Biochemist: A binder at this site has to satisfy two kinds of surface at once. The target, a bacterial transcriptional repressor, offers greasy helix residues (L59, F60, L63) with L65 close by, but charges crowd around them: E16 and E19 on one side, R13, R18 and K64 on others. The binder is a nanobody whose three loops, CDR1 to CDR3, must cover the grease without stranding charge. Both chains are numbered sequentially.
Target sequence: MINKALFARHGLRMTEQRELIYSTFVRMNGHQSVDSVYNECIKRGLRIGKTTIYRTLNLFVKLKLVDMLAIRGFPVLYETKKEHHHHFVCTKCHNIYDIKGCAIRGYMPGSKFHAKYHDIVFYGICDRCYNSDEKR
Starting nanobody: DVQLVESGGGLVQPGGSLRLSCAASESIFRLSLMAWYRQGPGEQRELVAVITPEGTTVYADSVKGRFTISRDNAKNMVYLLMSNLRPEDTAVYYCNRLFFDPWGQGTQVTVSS

Co-folded model of the target and the binder:
Amino acid sequence: MINKALFARHGLRMTEQRELIYSTFVRMNGHQSVDSVYNECIKRGLRIGKTTIYRTLNLFVKLKLVDMLAIRGFPVLYETKKEHHHHFVCTKCHNIYDIKGCAIRGYMPGSKFHAKYHDIVFYGICDRCYNSDEKR
Amino acid sequence: DVQLVESGGGLVQPGGSLRLSCAASESIFRLSLMAWYRQGPGEQRELVAVITPEGTTVYADSVKGRFTISRDNAKNMVYLLMSNLRPEDTAVYYCNRLFFDPWGQGTQVTVSS
């Protein structure tokens, strides 16, 4: 239980900080780490600590408002809740792209398993980097 | 603080429908994540549905497919359309900003034959 007197000492209420984190995160779009959200908050003049941002994003993951992504070579990333999709990682520029739709369309790993969700990450060269590797 | 007034509750038969309304008194409503909660007799308060400022919705598993949360930012209103009601949906329903304190008085929904 969070005390109103504690909120007053910090200048912003806890719930207001959570709303600001959410709105900042949504405006950034894409795939964001705690550090990137923190840096954006600083740019916007918001004094919100990394621990608060971490707890808030994970609370939104628990509430299914935000998705958490574990991608090799990256810190934990977050994105807004979207229709089912997959990710492509460019190994040259390290950008992460959303891939709409689902190529496996309800594939199940056999009758002995009751899968609830899946994640697919592709690694390769994005079109931009692929084209830039070709001589003019 | 945003002041919130819930309404639209009542007595309804199983399988029936109700539309709850939540009127916000302040213009900051447009930026708020809004939620409906409920508390049944002798039970802890539970989150029923959330709607974000951009219109993304999330539902508790117990109500998914039967309840629809919506908002009208021009009127500072949040709604909960409840269909196919069951006796276990009997509760006082509360509207608030997500995790915001204090709570309104709520509106009673009773599902009984």
């Amino acid at each position: 239980m969070i005390n109103k007197a504690l909120f007053a000492r910090h200048g912003l209420r806890m719930t207001e900080q959570r709303e600001l984190i959410y709105s900042t995160f949504v405006r950034m779009n894409g795939h964001q780490s705690v550090d990137s959200v923190y840096n954006e908050c600083i740019k916007r003049g918001l004094r919100i600590g990394k621990t608060t941002i971490y707890r808030t994003l994970n609370l939104f993951v628990k509430l299914k408002l935000v998705d958490m992504l574990a991608i090799r070579g990256f810190p934990v990333l977050y994105e807004t809740k979207k229709e089912h999709h997959h990710h492509f990682v460019c190994t040259k520029c390290h950008n992460i792209y959303d891939i709409k739709g689902c190529a496996i369309r309800g594939y199940m790993p056999g009758s002995k398993f009751h899968a609830k969700y899946h994640d697919i990450v592709f690694y390769g060269i994005c079109d931009r980097c692929y084209n830039s590797d070709e001589k003019r | 603080d945003v002041q919130l007034v819930e309404s639209g509750g009542g007595l309804v038969q199983p399988g029936g429908s109700l539309r709850l309304s939540c009127a916000a008194s302040e213009s900051i409503f447009r930026l708020s994540l809004m939620a409906w909660y409920r508390q049944g007799p002798g039970e802890q308060r539970e989150l029923v549905a959330v709607i974000t400022p951009e219109g993304t919705t999330v539902y508790a598993d117990s109500v998914k497919g039967r309840f629809t949360i919506s908002r009208d930012n021009a009127k500072n209103m949040v709604y909960l359309l409840m269909s196919n009601l069951r006796p276990e949906d009997t509760a006082v329903y509360y509207c608030n900003r997500l995790f915001f304190d204090p709570w309104g008085q709520g509106t009673q929904v009773t599902v009984s034959s």

Structural biologist: Keep in mind that the structures and the binding outcomes here are all computed; none has been measured.

Biochemist: Begin with a triple variant, S32H, L33V and D101L. In the starting design, S32 in CDR1 sits just within reach of the target's E19, L33 packs against E19, Y22 and F60, and D101 in CDR3 has no steady contact. What happens?

Structural biologist: Predicted affinity is much lower, and the baseline stays. The model no longer places the nanobody reliably, so there are no new contacts to read. Valine fills less space than leucine beside Y22 and F60, which may contribute, but the three mutations can't be separated.

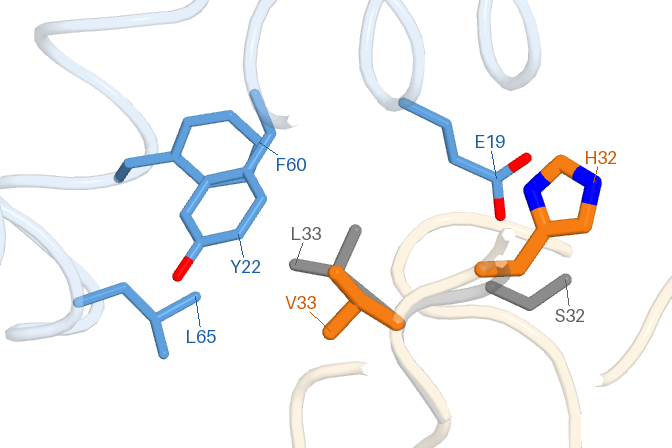
L33V and S32H laid onto the earlier design's pose, near target residues E19, Y22, F60 and L65; old side chains are gray, new ones orange and the target's residues blue. Dashes in these pictures mark polar contacts in a single prediction; only those that persist from model to model count as bonds in the text.

Biochemist: Now V58A alone. V58, in CDR2, packs on the target's K64 and L65.

Structural biologist: Predicted affinity is essentially unchanged, so V58 stays in the baseline. A58 still touches both K64 and L65. Probably a small nonpolar side chain is enough here.

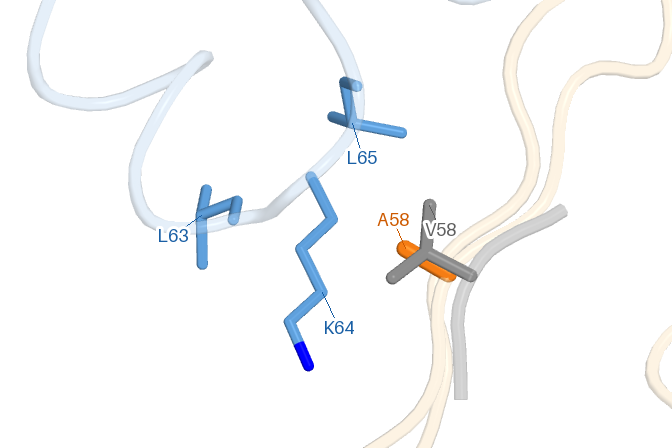
V58A beside target residues L63, K64 and L65.

Biochemist: V50Y is also a single mutation in CDR2. V50 rests against the target's L65.

Structural biologist: That brings a large predicted loss, and V50 is kept. The binding pose becomes uncertain, with no dependable contact for Y50. Tyrosine is much bulkier than valine and carries a polar hydroxyl, so it may simply not suit the space beside L65.

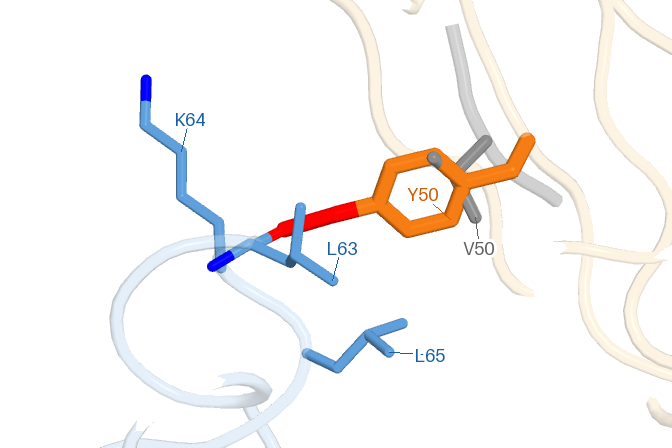
V50Y beside target residues L63, K64 and L65.

Biochemist: Move to CDR3 and F100H. F100 lies against the target's R13 and T15.

Structural biologist: Predicted affinity is higher, and H100 joins the baseline. It gives up R13 but keeps T15, now with a hydrogen bond as well. Histidine's ring can make that bond where phenylalanine's cannot, a plausible source of the gain.

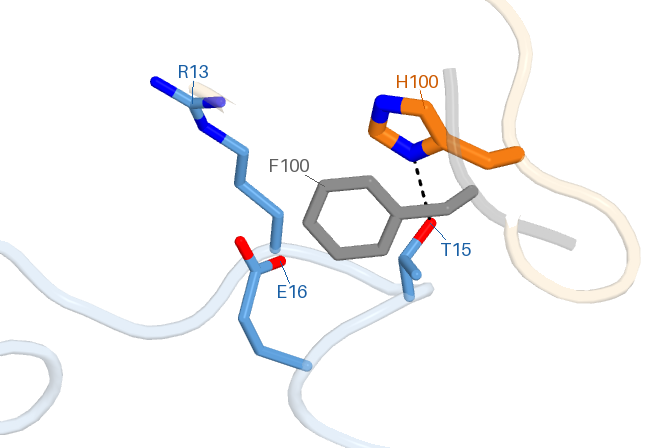
F100H beside target residues R13, T15 and E16.

Biochemist: With H100 in place, consider V50K, T52I and V58Q together, all in CDR2. V50 packs on L65, T52 on Y22, and V58 on K64 and L65.

Structural biologist: Predicted affinity drops sharply, and none of the three is carried forward. The interface can't be modelled with confidence. V50K puts a charge where a nonpolar side chain met L65, a likely problem, though the trio doesn't show which mutation matters most.

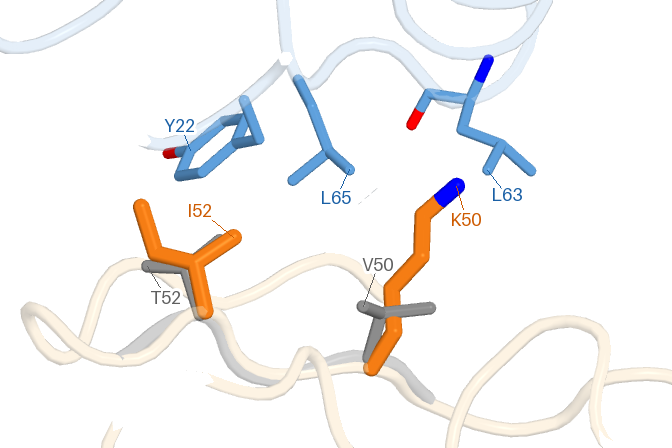
T52I and V50K laid onto the earlier design's pose, near target residues Y22, L63 and L65.

Biochemist: Another triple: L33I, V58A and R97D. L33 covers E19, Y22 and F60, and V58 covers K64 and L65. In this baseline R97, from CDR3, packs on T15 and forms salt bridges with both E16 and E19.

Structural biologist: The predicted loss is large, so the baseline is untouched. No trustworthy pose emerges. R97D replaces a positive charge with a negative one facing two glutamates, so repulsion is a reasonable suspect. V58A was neutral by itself in the starting design, but L33I remains untested alone.

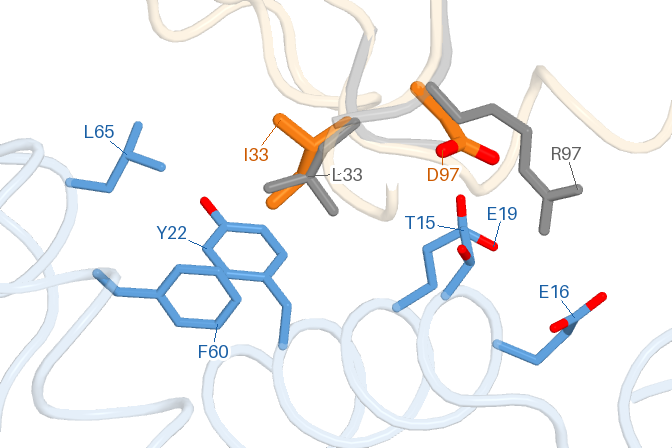
L33I and R97D laid onto the earlier design's pose, near target residues T15, E16, E19, Y22, F60 and L65.

Biochemist: S32A next, on its own. In the current baseline S32 makes a hydrogen bond to E19.

Structural biologist: Predicted affinity is higher, and A32 enters the baseline. Yet the hydrogen bond is gone, leaving only a marginal contact with E19. The listed contacts don't explain the gain; what they show is that this bond isn't essential in the model.

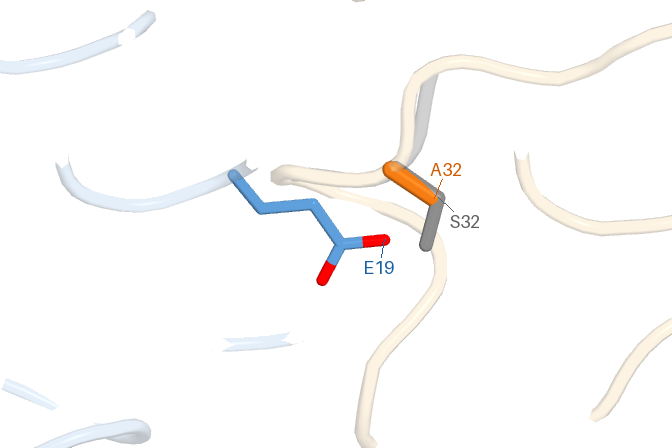
S32A beside target residue E19.

Biochemist: The following variant combines L31Y, V58M and L98I. L31, in CDR1, lies at the edge of E19, L20 and S23. V58 now packs on L65 alone, and L98, in CDR3, packs on L63.

Structural biologist: It suffers a large predicted loss, and all three original residues remain. The model loses its grip on how the chains dock. All the new side chains are largely nonpolar, so polarity offers no simple answer; shape may matter, but the contacts can't say at which position.

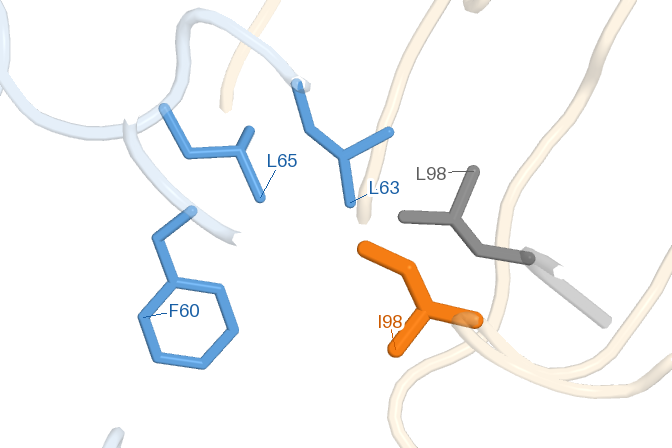
L98I beside target residues F60, L63 and L65.

Biochemist: V58L, R97N and L98H come together in another variant. V58 meets L65, R97 bridges E16 and E19 while packing on T15, and L98 meets L63.

Structural biologist: Predicted affinity is far lower, and the baseline holds. Again there is no reliable docking to inspect. Asparagine has no charge to pair with the glutamates, and histidine is more polar than leucine beside L63. Either could hurt, and the variant doesn't separate them.

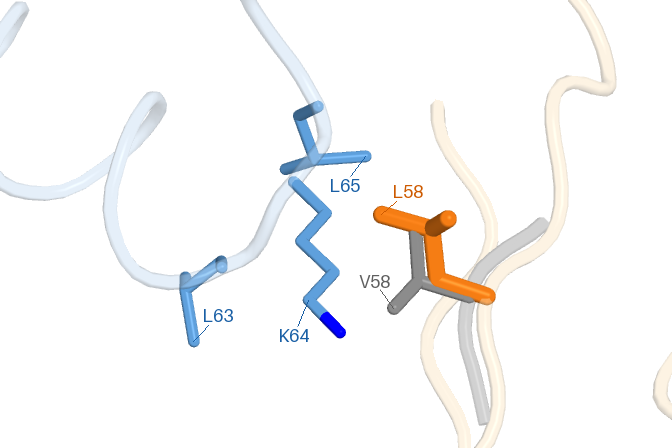
V58L laid onto the earlier design's pose, near target residues L63, K64 and L65.

Biochemist: I28N is a single mutation in CDR1, where I28 just grazes the target's L6.

Structural biologist: No real change in predicted affinity, so I28 stays. N28 has no steady contact with the target. The old contact was marginal, which probably explains why losing it costs so little.

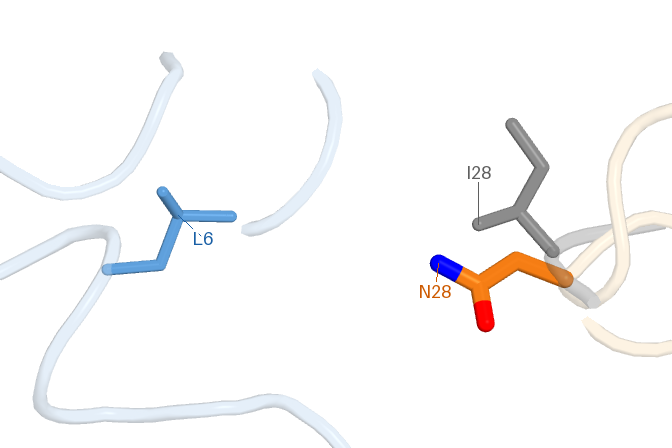
I28N near target residue L6.

Biochemist: And D101E? D101 has no steady target contact.

Structural biologist: Predicted affinity holds level, and D101 is retained. E101 finds no steady contact either. The negative charge is preserved, and the position seems to sit outside the working interface.

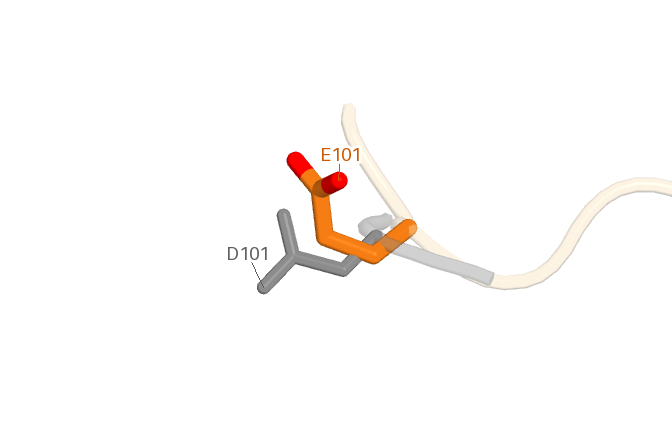
D101E, with no target residue close enough to be drawn.

Biochemist: R97K tests the CDR3 arginine by itself. R97 packs on T15 and holds salt bridges with E16 and E19.

Structural biologist: Predicted affinity is much lower, so R97 stays. K97 keeps the salt bridge with E19 but loses E16 and T15. Elsewhere, F99 gains packing on R18, while L33 loses F60 and P53 loses Y22. Positive charge alone seems insufficient; arginine's broader charged group probably serves the pair of glutamates better.

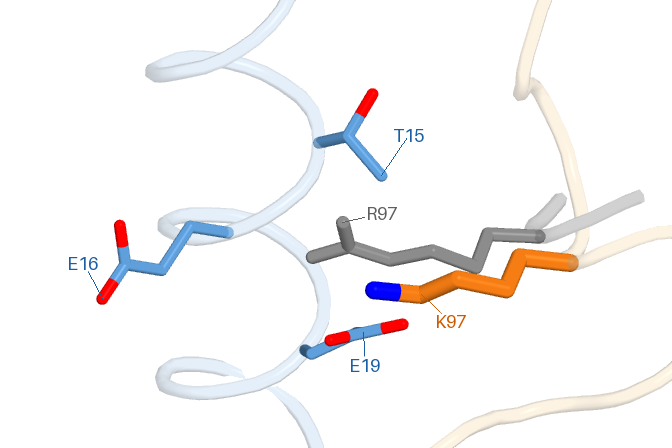
R97K beside target residues T15, E16 and E19.

Biochemist: L31R adds a positive charge in CDR1. L31 sits at the margin of E19, L20 and S23.

Structural biologist: The predicted loss is large, and L31 is kept. R31 remains only marginally close to E19, and the whole pose shifts. F99 gains R18, but P53 loses Y22 and R97 loses its salt bridge with E16. The extra charge appears to disturb better contacts without securing a firm one of its own.

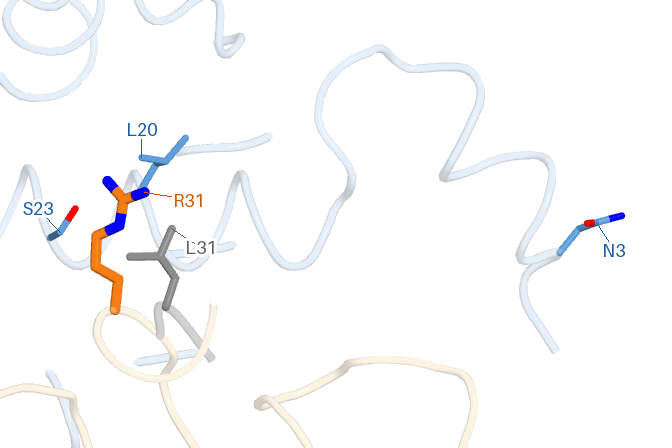
L31R beside target residues N3, L20 and S23.

Biochemist: Next, T52M, P53M and V58A, all in CDR2. T52 and P53 both pack on Y22, and V58 packs on L65.

Structural biologist: Predicted affinity falls a long way, and the baseline is unchanged. The modelled complex is too uncertain to give contacts. Two long, flexible methionines may be a poor replacement for the compact pair at Y22, but they were changed together, so that remains tentative.

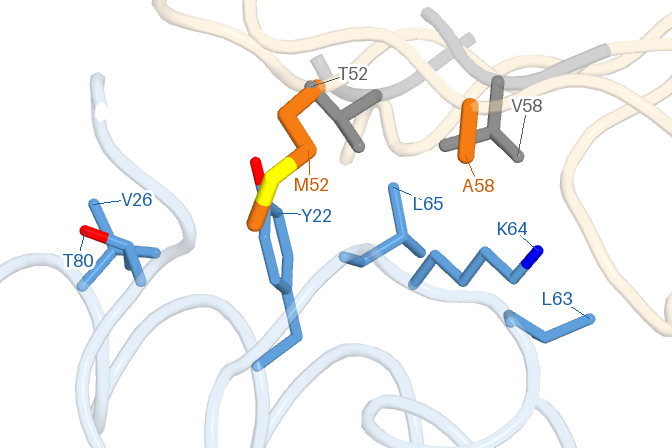
T52M and V58A beside target residues Y22, V26, L63, K64, L65 and T80.

Biochemist: Another trio is R30E, V50I and T56L. R30, in CDR1, has no steady target contact, while V50 and T56, in CDR2, each make slight contact with L65.

Structural biologist: Here there is a predicted gain, and all three mutations enter the baseline. I50 packs on L63 and L65, L56 packs on L65 and K81, and E30 comes just within reach of M1. L98 gains a backbone hydrogen bond to R18, though L33 loses E19 and V58 trades L65 for K64. More nonpolar surface against the leucines is the likely benefit, but no single mutation can claim it.

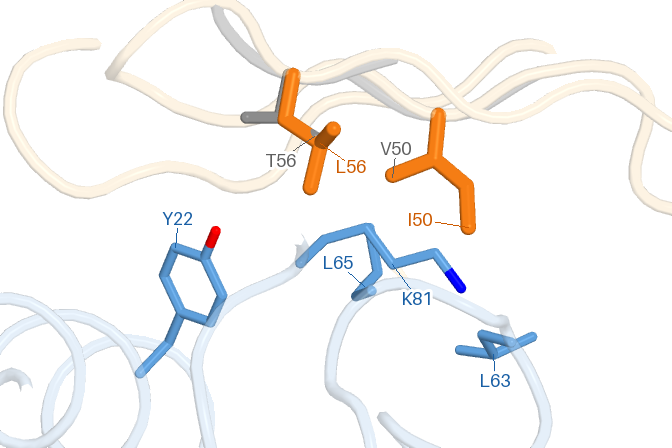
T56L and V50I beside target residues Y22, L63, L65 and K81.

Biochemist: Then T52A by itself. T52 packs on Y22.

Structural biologist: Predicted affinity is about the same, so T52 remains. A52 still packs on Y22, and V58 regains L65. The threonine hydroxyl seems dispensable, since a small side chain maintains the contact.

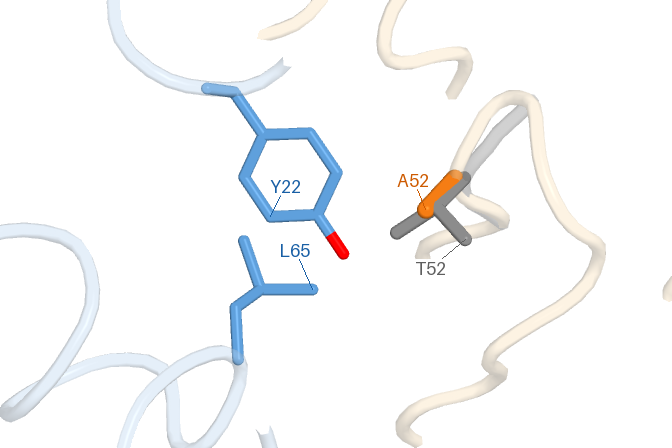
T52A beside target residues Y22 and L65.

Biochemist: L33Y, L56P and V58I form the next variant. L33 packs on Y22 and F60, L56 on L65 and K81, and V58 on K64.

Structural biologist: Predicted affinity is much lower, and the baseline stands. No dependable pose survives. Tyrosine is larger and more polar than leucine, while proline is smaller than leucine and restricts the backbone. Either might be harmful; the variant can't assign blame.

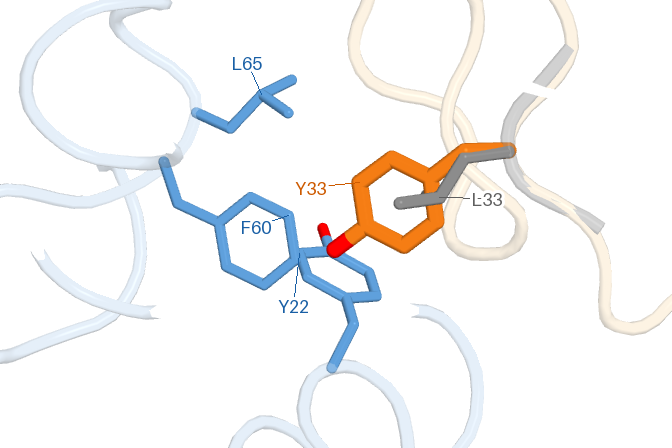
L33Y laid onto the earlier design's pose, near target residues Y22, F60 and L65.

Biochemist: What about A32G, I50T and R97M? A32 is marginal to E19, I50 packs on L63 and L65, and R97 packs on T15 and bridges E16 and E19, despite having R13's like charge nearby.

Structural biologist: There is a large predicted loss, and none is adopted. The docking can't be resolved. R97M removes the charge that pairs with the glutamates, and I50T puts a polar group beside leucines. Both are plausible causes, still entangled.

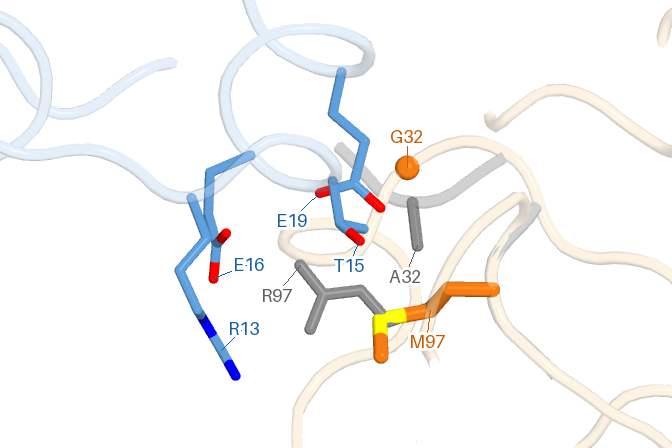
R97M and A32G laid onto the earlier design's pose, near target residues R13, T15, E16 and E19.

Biochemist: So which design stands as the overall best?

Structural biologist: The baseline carrying R30E, S32A, V50I, T56L and F100H. Its predicted affinity is much higher than the starting design's, and its interface is modelled with confidence.
Final nanobody: DVQLVESGGGLVQPGGSLRLSCAASESIFELALMAWYRQGPGEQRELVAIITPEGLTVYADSVKGRFTISRDNAKNMVYLLMSNLRPEDTAVYYCNRLFHDPWGQGTQVTVSS

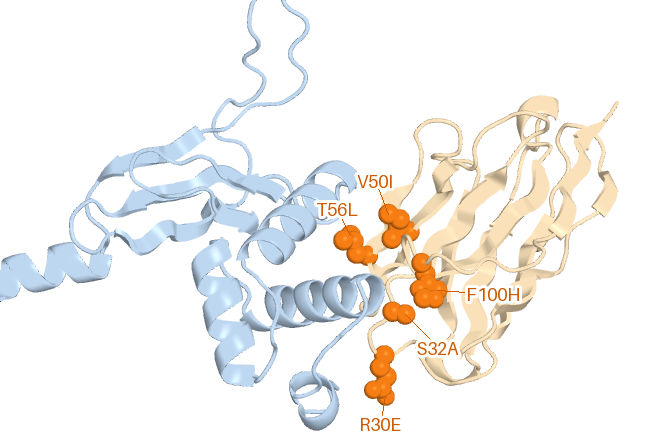
The whole final complex, with the target pale blue, the binder pale orange and the side chains that differ from the start shown as orange spheres.

Biochemist: What does this target want from a binder?

Structural biologist: The predictions favor arginine at 97, facing E16 and E19. Lysine alone is much worse there, and variants containing D, N or M also fail. At 50, they favor a modest nonpolar side chain against L63 and L65: valine works and isoleucine sits in the best design, while tyrosine alone fails, as do combinations containing lysine or threonine. Leucine at 56 adds cover over L65 and K81, though its benefit is not isolated.

At 100, histidine suits T15 better than phenylalanine. Keep L33 over Y22 and F60, and L98 on L63; their replacements failed only in combinations, so the case for each is suggestive. F99, never varied, packs on L59 and L63.

Around Y22, compact residues at 52 and 53 serve well, and E54 adds a hydrogen bond. Alanine is tolerated at 52, as it was at 58 in the starting design. At 32, alanine is favored over serine, for reasons the contacts leave open. Avoid an added positive charge at 31, and don't expect much from 28 or from swapping one acid for another at 101.